Mutational analysis of a minibinder designed against a MaoC-like domain-containing protein

The target is a MaoC-like domain-containing protein from Poaceae.

Target sequence: QESPAGAGEAVRGGEGIDDGRPSGAAEGGRGAARAPAAVHGGCVAAYAGVSGDRTPVHLDNAFARGTGGFQRGRVVHGMLVASFFPALIASHVPGAVYVSQSLKFTAPVHVGDEVVAQVQALHIKATGARHVVKFATKCFTDDEETLAIDGEAMTFLPTLQLSAEAIE

Starting binder sequence: MRRRRFRLKILHVYNEEGPLFGQVALVDDDGDIYLFGPLDYPGEDLSPEERRRRLRRALEEAREFLRDEYGVDEEEIDRILSELRR

In silico complex, binder last:
Amino acid sequence: QESPAGAGEAVRGGEGIDDGRPSGAAEGGRGAARAPAAVHGGCVAAYAGVSGDRTPVHLDNAFARGTGGFQRGRVVHGMLVASFFPALIASHVPGAVYVSQSLKFTAPVHVGDEVVAQVQALHIKATGARHVVKFATKCFTDDEETLAIDGEAMTFLPTLQLSAEAIE
Amino acid sequence: MRRRRFRLKILHVYNEEGPLFGQVALVDDDGDIYLFGPLDYPGEDLSPEERRRRLRRALEEAREFLRDEYGVDEEEIDRILSELRR
């Protein structure tokens, strides 16, 4: 189950953080954000339709296990998993413009896996009326024991206000 | 060529809706802001001890950055990083 629509019986806990929705992310904003997500077969099929990427390793367990060499079966499109990063950034900074990214796919994500997408600001520079912000973008699977994506993204963020704690 | 000067801060970034993020920051004279280690993630309830551990890690990352990327000598690094300890 992927919860961009909260499809049906998505798990809905009391405070809601365990349903894959980033409800806790709205509170923090400390230069980093995390969101769990699950990628179910329906999400993969929809992504194949939208993107046109119907490669059998994503859709056919027998092909994935045989020719694909993935004993656990179908793998999720790497770019589908990576799509969580711009969504996570925009949820915290409405109006963010995702300019570029670099990604290294370091482990497979299988259909049905739960992942944690994580972004962390690394660098800010004012450029005219906007700020350019570089984020580290990482995705973990296997209860965060396995790094599946390691990358960076450059963004333009709209109006930001900067303040320092009492340091000096 | 000019020497870069850095100042250490804990920087909070806000929009109209409230705080977005806060991290250990090195701010240079050119307006670049470099950020290190998350101090917390949204929704975390950190003990004071864990927060201090993350701060120490972030400061070590900042030290490595100053040394490796800008060749700042250790005495100057120590001076920059001491600005946070008050």

Every statement about binding derives from a predicted score for the interface, and the structures too are computed rather than measured.

The binder loop mutation Pro42Ala scores above the starting design and is carried forward. Proline only grazes target Ala32, and alanine, in a shifted pose, lightly touches target Gly29, Arg30 and Ala32. Such faint contacts suggest that any benefit comes from freeing the backbone of the proline ring.

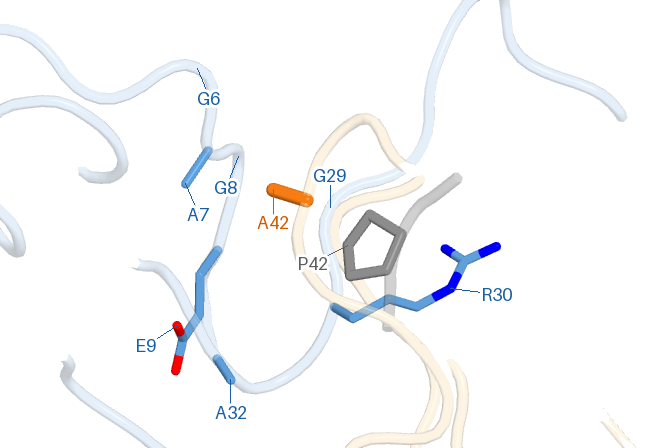
Pro42Ala near target Gly29, Arg30 and Ala32, with the old side chain gray, the new one orange and target residues blue. Only one of the repeated predictions is pictured each time, with dashes for its possible hydrogen bonds; a bond that most other predictions lack is treated as absent in the text.

Phe21Leu, in the binder's second strand, scores below the best design so far. Phenylalanine rests against target Arg30 and Gly31 and forms a backbone hydrogen bond with target Gly29. With leucine the pose moves and only the Gly31 contact survives, perhaps because a flat ring covers this stretch better.

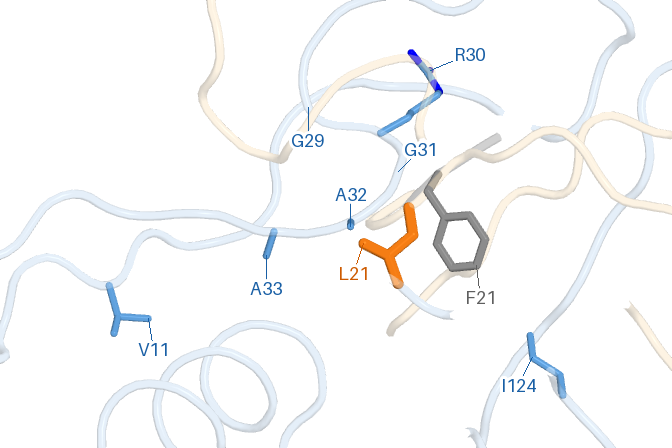
Phe21Leu beside target Gly29, Arg30 and Gly31.

In the third strand, Leu35Pro is expected to reduce affinity. Leucine contacts target Ala121, Leu122 and Ile124 and pairs with the Leu122 backbone. The mutant cannot be placed reliably, but proline lacks an amide hydrogen and probably disrupts that pairing.

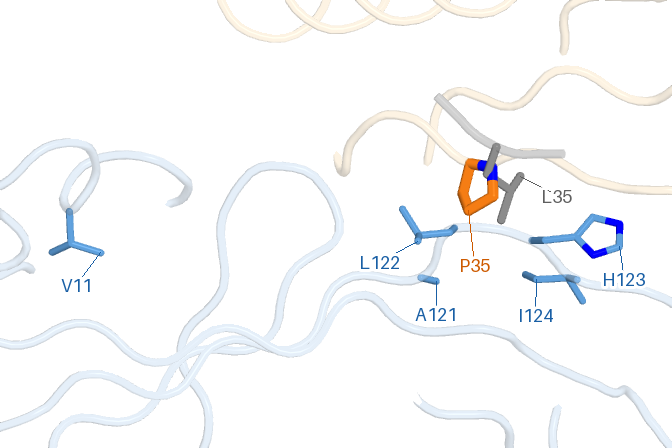
Leu35Pro with target Ala121, Leu122 and Ile124.

Leu35Phe is also inferior by the score. Phenylalanine preserves leucine's contacts, but the binder shifts: its Gly22 gains backbone bonds to target Arg30 and Gly31, while its Lys9 leaves target Ala164. The larger ring may fit only at a cost elsewhere.

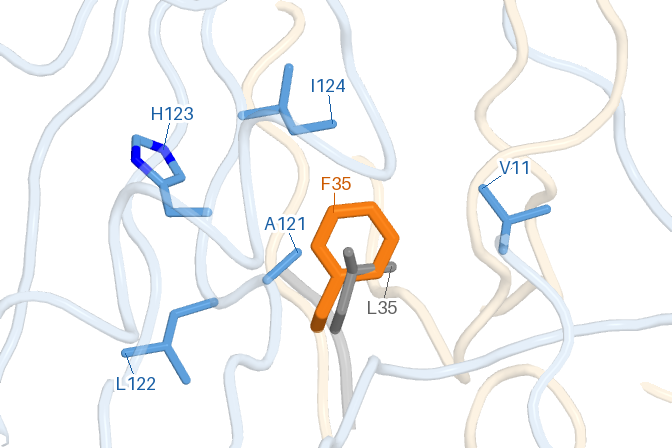
Leu35Phe beside target Ala121, Leu122 and Ile124.

The double mutant Phe21Leu with Ile33Thr scores far below the best design so far and yields no dependable pose. Binder Ile33 normally lies against target Ile124 and bonds to its backbone. Since Phe21Leu alone costs less, a small, polar threonine facing this hydrophobic partner probably adds to the damage.

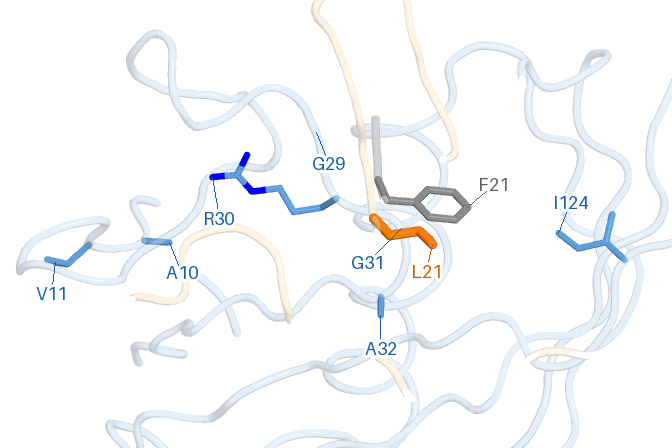
Phe21Leu in the double mutant, with target Gly29, Arg30 and Gly31.

Tyr41Arg, in the fourth strand, is expected to enhance affinity greatly and is retained alongside Pro42Ala. Tyrosine contacts target Ala32, Ala33, Arg34 and Gln118, hydrogen bonding to the last. Arginine instead lies against target Gly31 and Arg34, bringing like charges together, so local chemistry does not explain the gain. The accompanying change of pose may matter more, as binder Asn15 now bonds to the backbone of target His92.

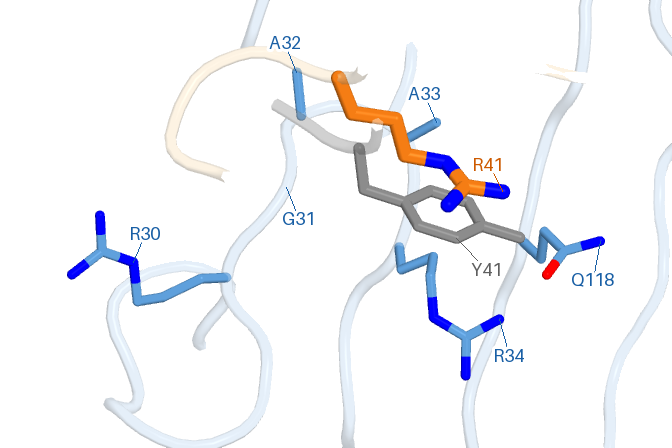
Tyr41Arg among target Gly31, Arg34 and Gln118.

Ile33Val scores far below this new best design. Valine keeps both the packing and the backbone bond with target Ile124, although binder Ala42 loses a backbone bond to target Ala32. The shorter side chain may fit less snugly, but the contacts do not readily account for so large an effect.

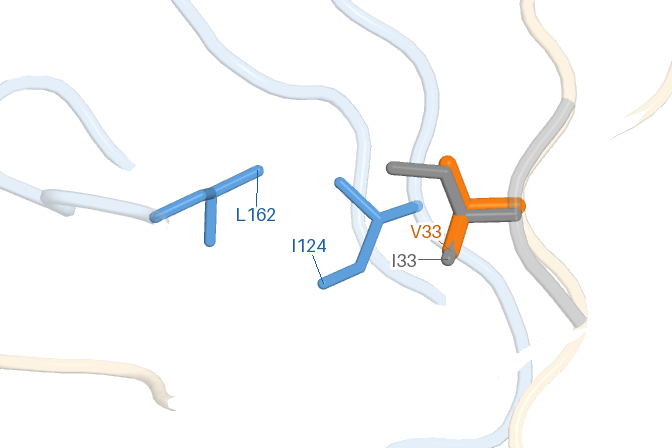
Ile33Val with target Ile124 and Leu162.

A large reduction in affinity is predicted for Gln23Val, in the second strand. Glutamine hydrogen bonds to the backbone of target Ala121, whereas the short, nonpolar valine makes no lasting contact. The pose changes and binder Phe21 also leaves Ala121, suggesting that the bond helps to position the strand.

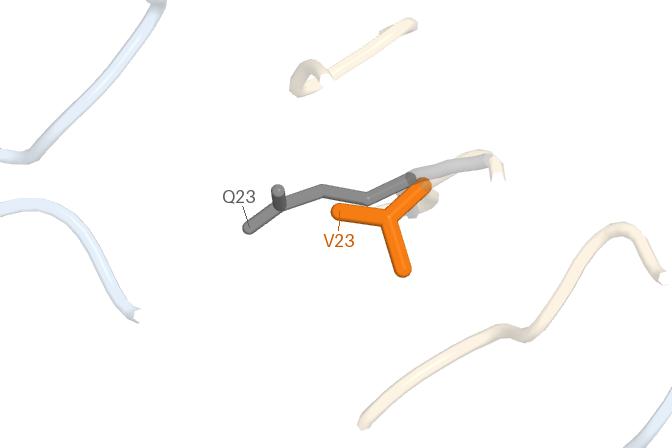
Gln23Val, with the old binder superimposed on the new pose and no target residue near enough to draw.

Tyr14Leu, in the first strand, is markedly inferior by the score. Both residues touch target Gln161 and pair with its backbone. The binder moves and its Ala42 loses the bond to target Ala32, but the contacts at the mutated site offer no explanation.

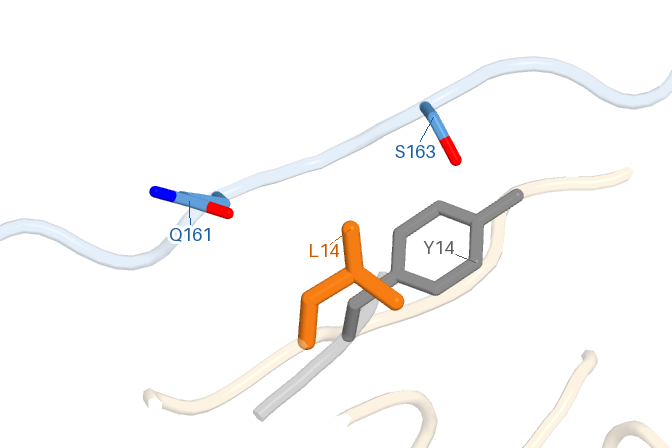
Tyr14Leu beside target Gln161 and Ser163.

Together, Lys9Gln and Leu11Gln score above the best design so far, and both are kept. The original first-strand residues only brush the target. Now Gln9 packs against target Ala164, while Gln11 contacts target Leu162 and hydrogen bonds to the backbone of target Ser163, which a leucine side chain cannot do. Binder Leu8 and Val24 also reach target Ile167. Neither mutation can be credited alone. The bond from binder Ala42 to target Ala32 disappears here too, so its loss is a weak explanation for the preceding declines.

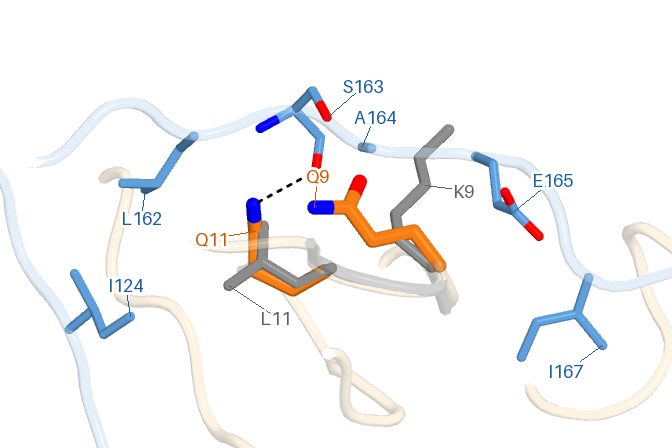
Lys9Gln and Leu11Gln along target Leu162, Ser163 and Ala164.

Combining Gln23Lys with Leu35Tyr is expected to reduce affinity sharply, and no reliable pose emerges. Both original residues meet target Ala121, one by a hydrogen bond and one by packing. Added charge and bulk may be hard to accommodate there, though their effects cannot be separated.

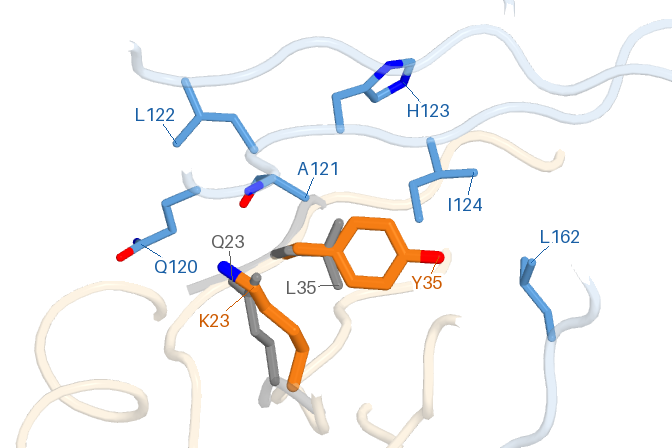
Gln23Lys and Leu35Tyr overlaid on the earlier pose, near target Ala121, Leu122 and His123.

The Tyr34Thr mutant scores below the best design so far. Tyrosine lies against target His123, whereas threonine only skims it and target Leu122. Binder Leu35 also loses its His123 contact. An aromatic ring plausibly offers the histidine a broader surface.

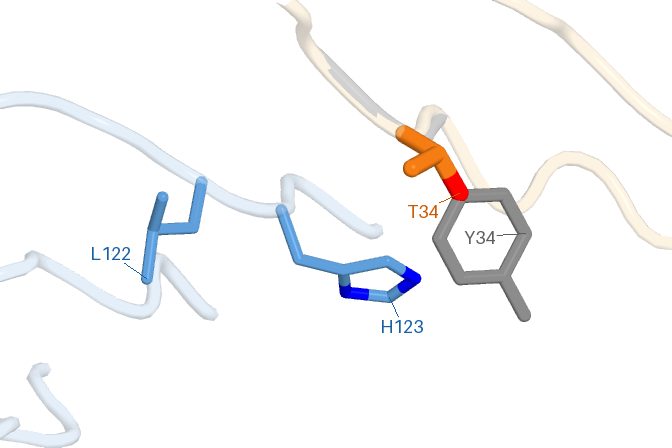
Tyr34Thr next to target Leu122 and His123.

Leu35Pro, repeated on the current background, is far inferior by the score. In a shifted pose, proline still touches target Ala121 and Ile124 but loses target Leu122 and His123, including the backbone bond to Leu122. This supports a need for intact strand pairing.

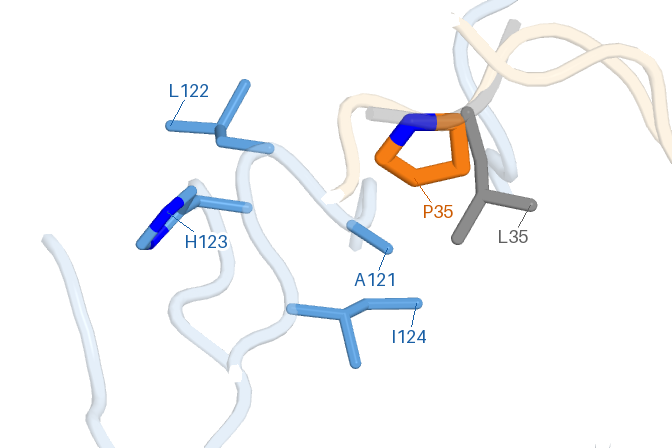
Leu35Pro with target Ala121 to Ile124, the old binder superimposed on the new pose.

Predicted affinity falls steeply with Gln23Trp. Tryptophan trades the hydrogen bond to target Ala121 for packing against it. As the binder moves, its His12 and Asn15 lose their bonds to target Glu165 and His92, respectively. Bulk appears to be no substitute for glutamine's polar contact.

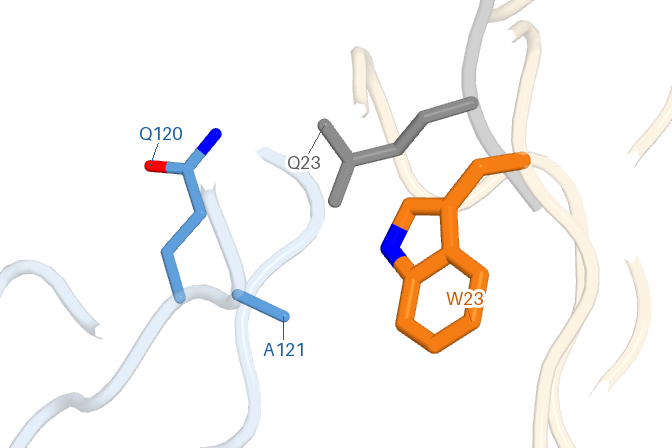
Gln23Trp beside target Gln120 and Ala121.

Leu20Val, in the second strand, scores far below the best design so far. Leucine lightly touches target Ala32, His92, Val93 and Leu160, while valine holds no stable contact. The pose shifts and binder Gln11, Val24 and Leu35 each lose packing, so leucine's reach may help to seat the binder.

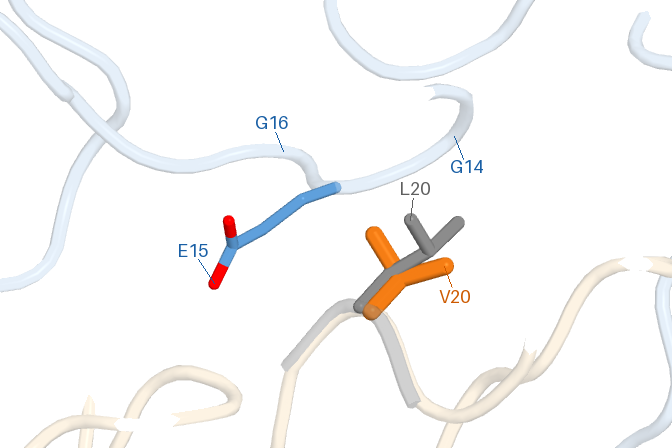
Leu20Val with target Gly14, Glu15 and Gly16, the old binder superimposed on the new pose.

Pairing Tyr14Thr with Tyr34Ile is expected to reduce affinity greatly. The mutations remove the tyrosines that lie against target Gln161 and His123. Without a trustworthy pose, the loss cannot be assigned to either β-branched replacement.

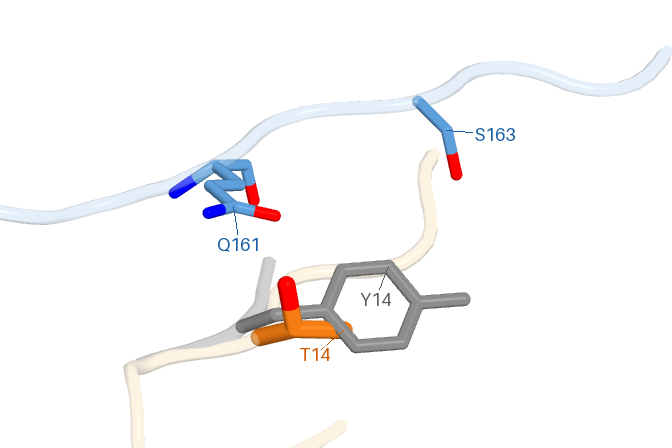
Tyr14Thr in the double mutant, overlaid on the earlier pose near target Gln161 and Ser163.

Tyr14Arg scores about level with the best design so far and is not adopted. Arginine preserves the packing and backbone bond with target Gln161, so a ring seems unnecessary. Leucine keeps those contacts too yet fares much worse, hinting that a long side chain with a polar end suits this site.

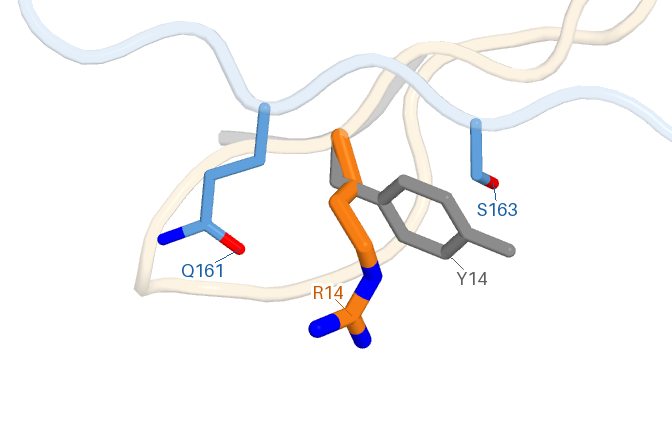
Tyr14Arg beside target Gln161 and Ser163.

The mutant carrying Gln23Phe and Asp32Asn is greatly inferior by the score. The pose shifts, and phenylalanine merely grazes target Ala121 without the hydrogen bond. Asparagine keeps aspartate's bond and packing with target His123 but loses the packing and salt bridge with target Lys125. Either loss could contribute, although other replacements of binder Gln23 are very costly on their own.

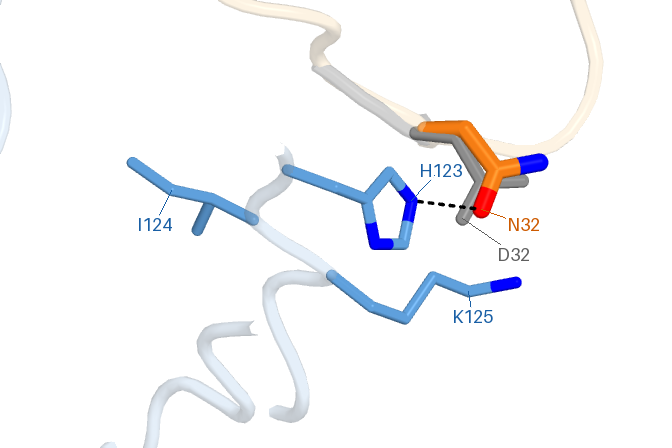
Asp32Asn with target His123, Ile124 and Lys125, the old binder superimposed on the new pose.

The best design overall carries Lys9Gln, Leu11Gln, Tyr41Arg and Pro42Ala. It scores far above the starting design, and its interface is predicted with confidence.

Final binder sequence: MRRRRFRLQIQHVYNEEGPLFGQVALVDDDGDIYLFGPLDRAGEDLSPEERRRRLRRALEEAREFLRDEYGVDEEEIDRILSELRR

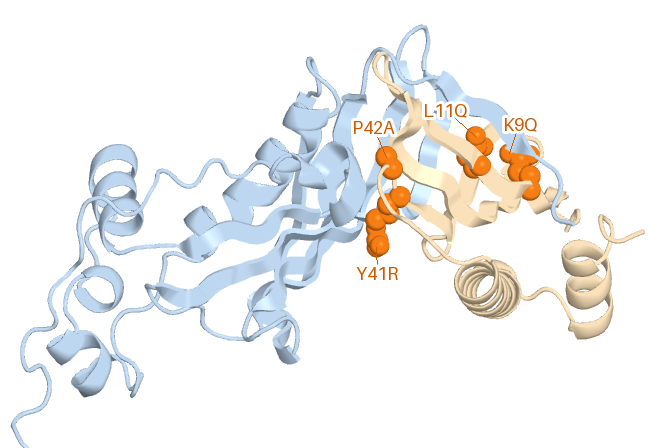
The final complex, with the target pale blue, the binder pale orange and the mutated side chains as orange spheres.

The predictions favor a binder that pairs backbone to backbone with two target segments: binder residues 10, 12 and 14 with target Glu165, Ser163 and Gln161, and binder residues 33 and 35 with target Ile124 and Leu122. Along the first segment, they favor glutamines at binder positions 9 and 11, taken together, and tyrosine or arginine at 14. Along the second, they favor isoleucine at 33, tyrosine at 34, leucine at 35, and glutamine at 23 to reach the backbone of target Ala121. Binder Asp32 supplies a salt bridge whose separate value is untested.

Elsewhere in the binder, Leu20, Phe21, Arg41 and Ala42 are preferred, possibly for their influence on the pose. The changes to avoid, by these predictions, are proline in the paired third strand, replacement of Gln23, leucine at 14, and even modest changes in hydrophobic size at 20, 21, 33 and 35.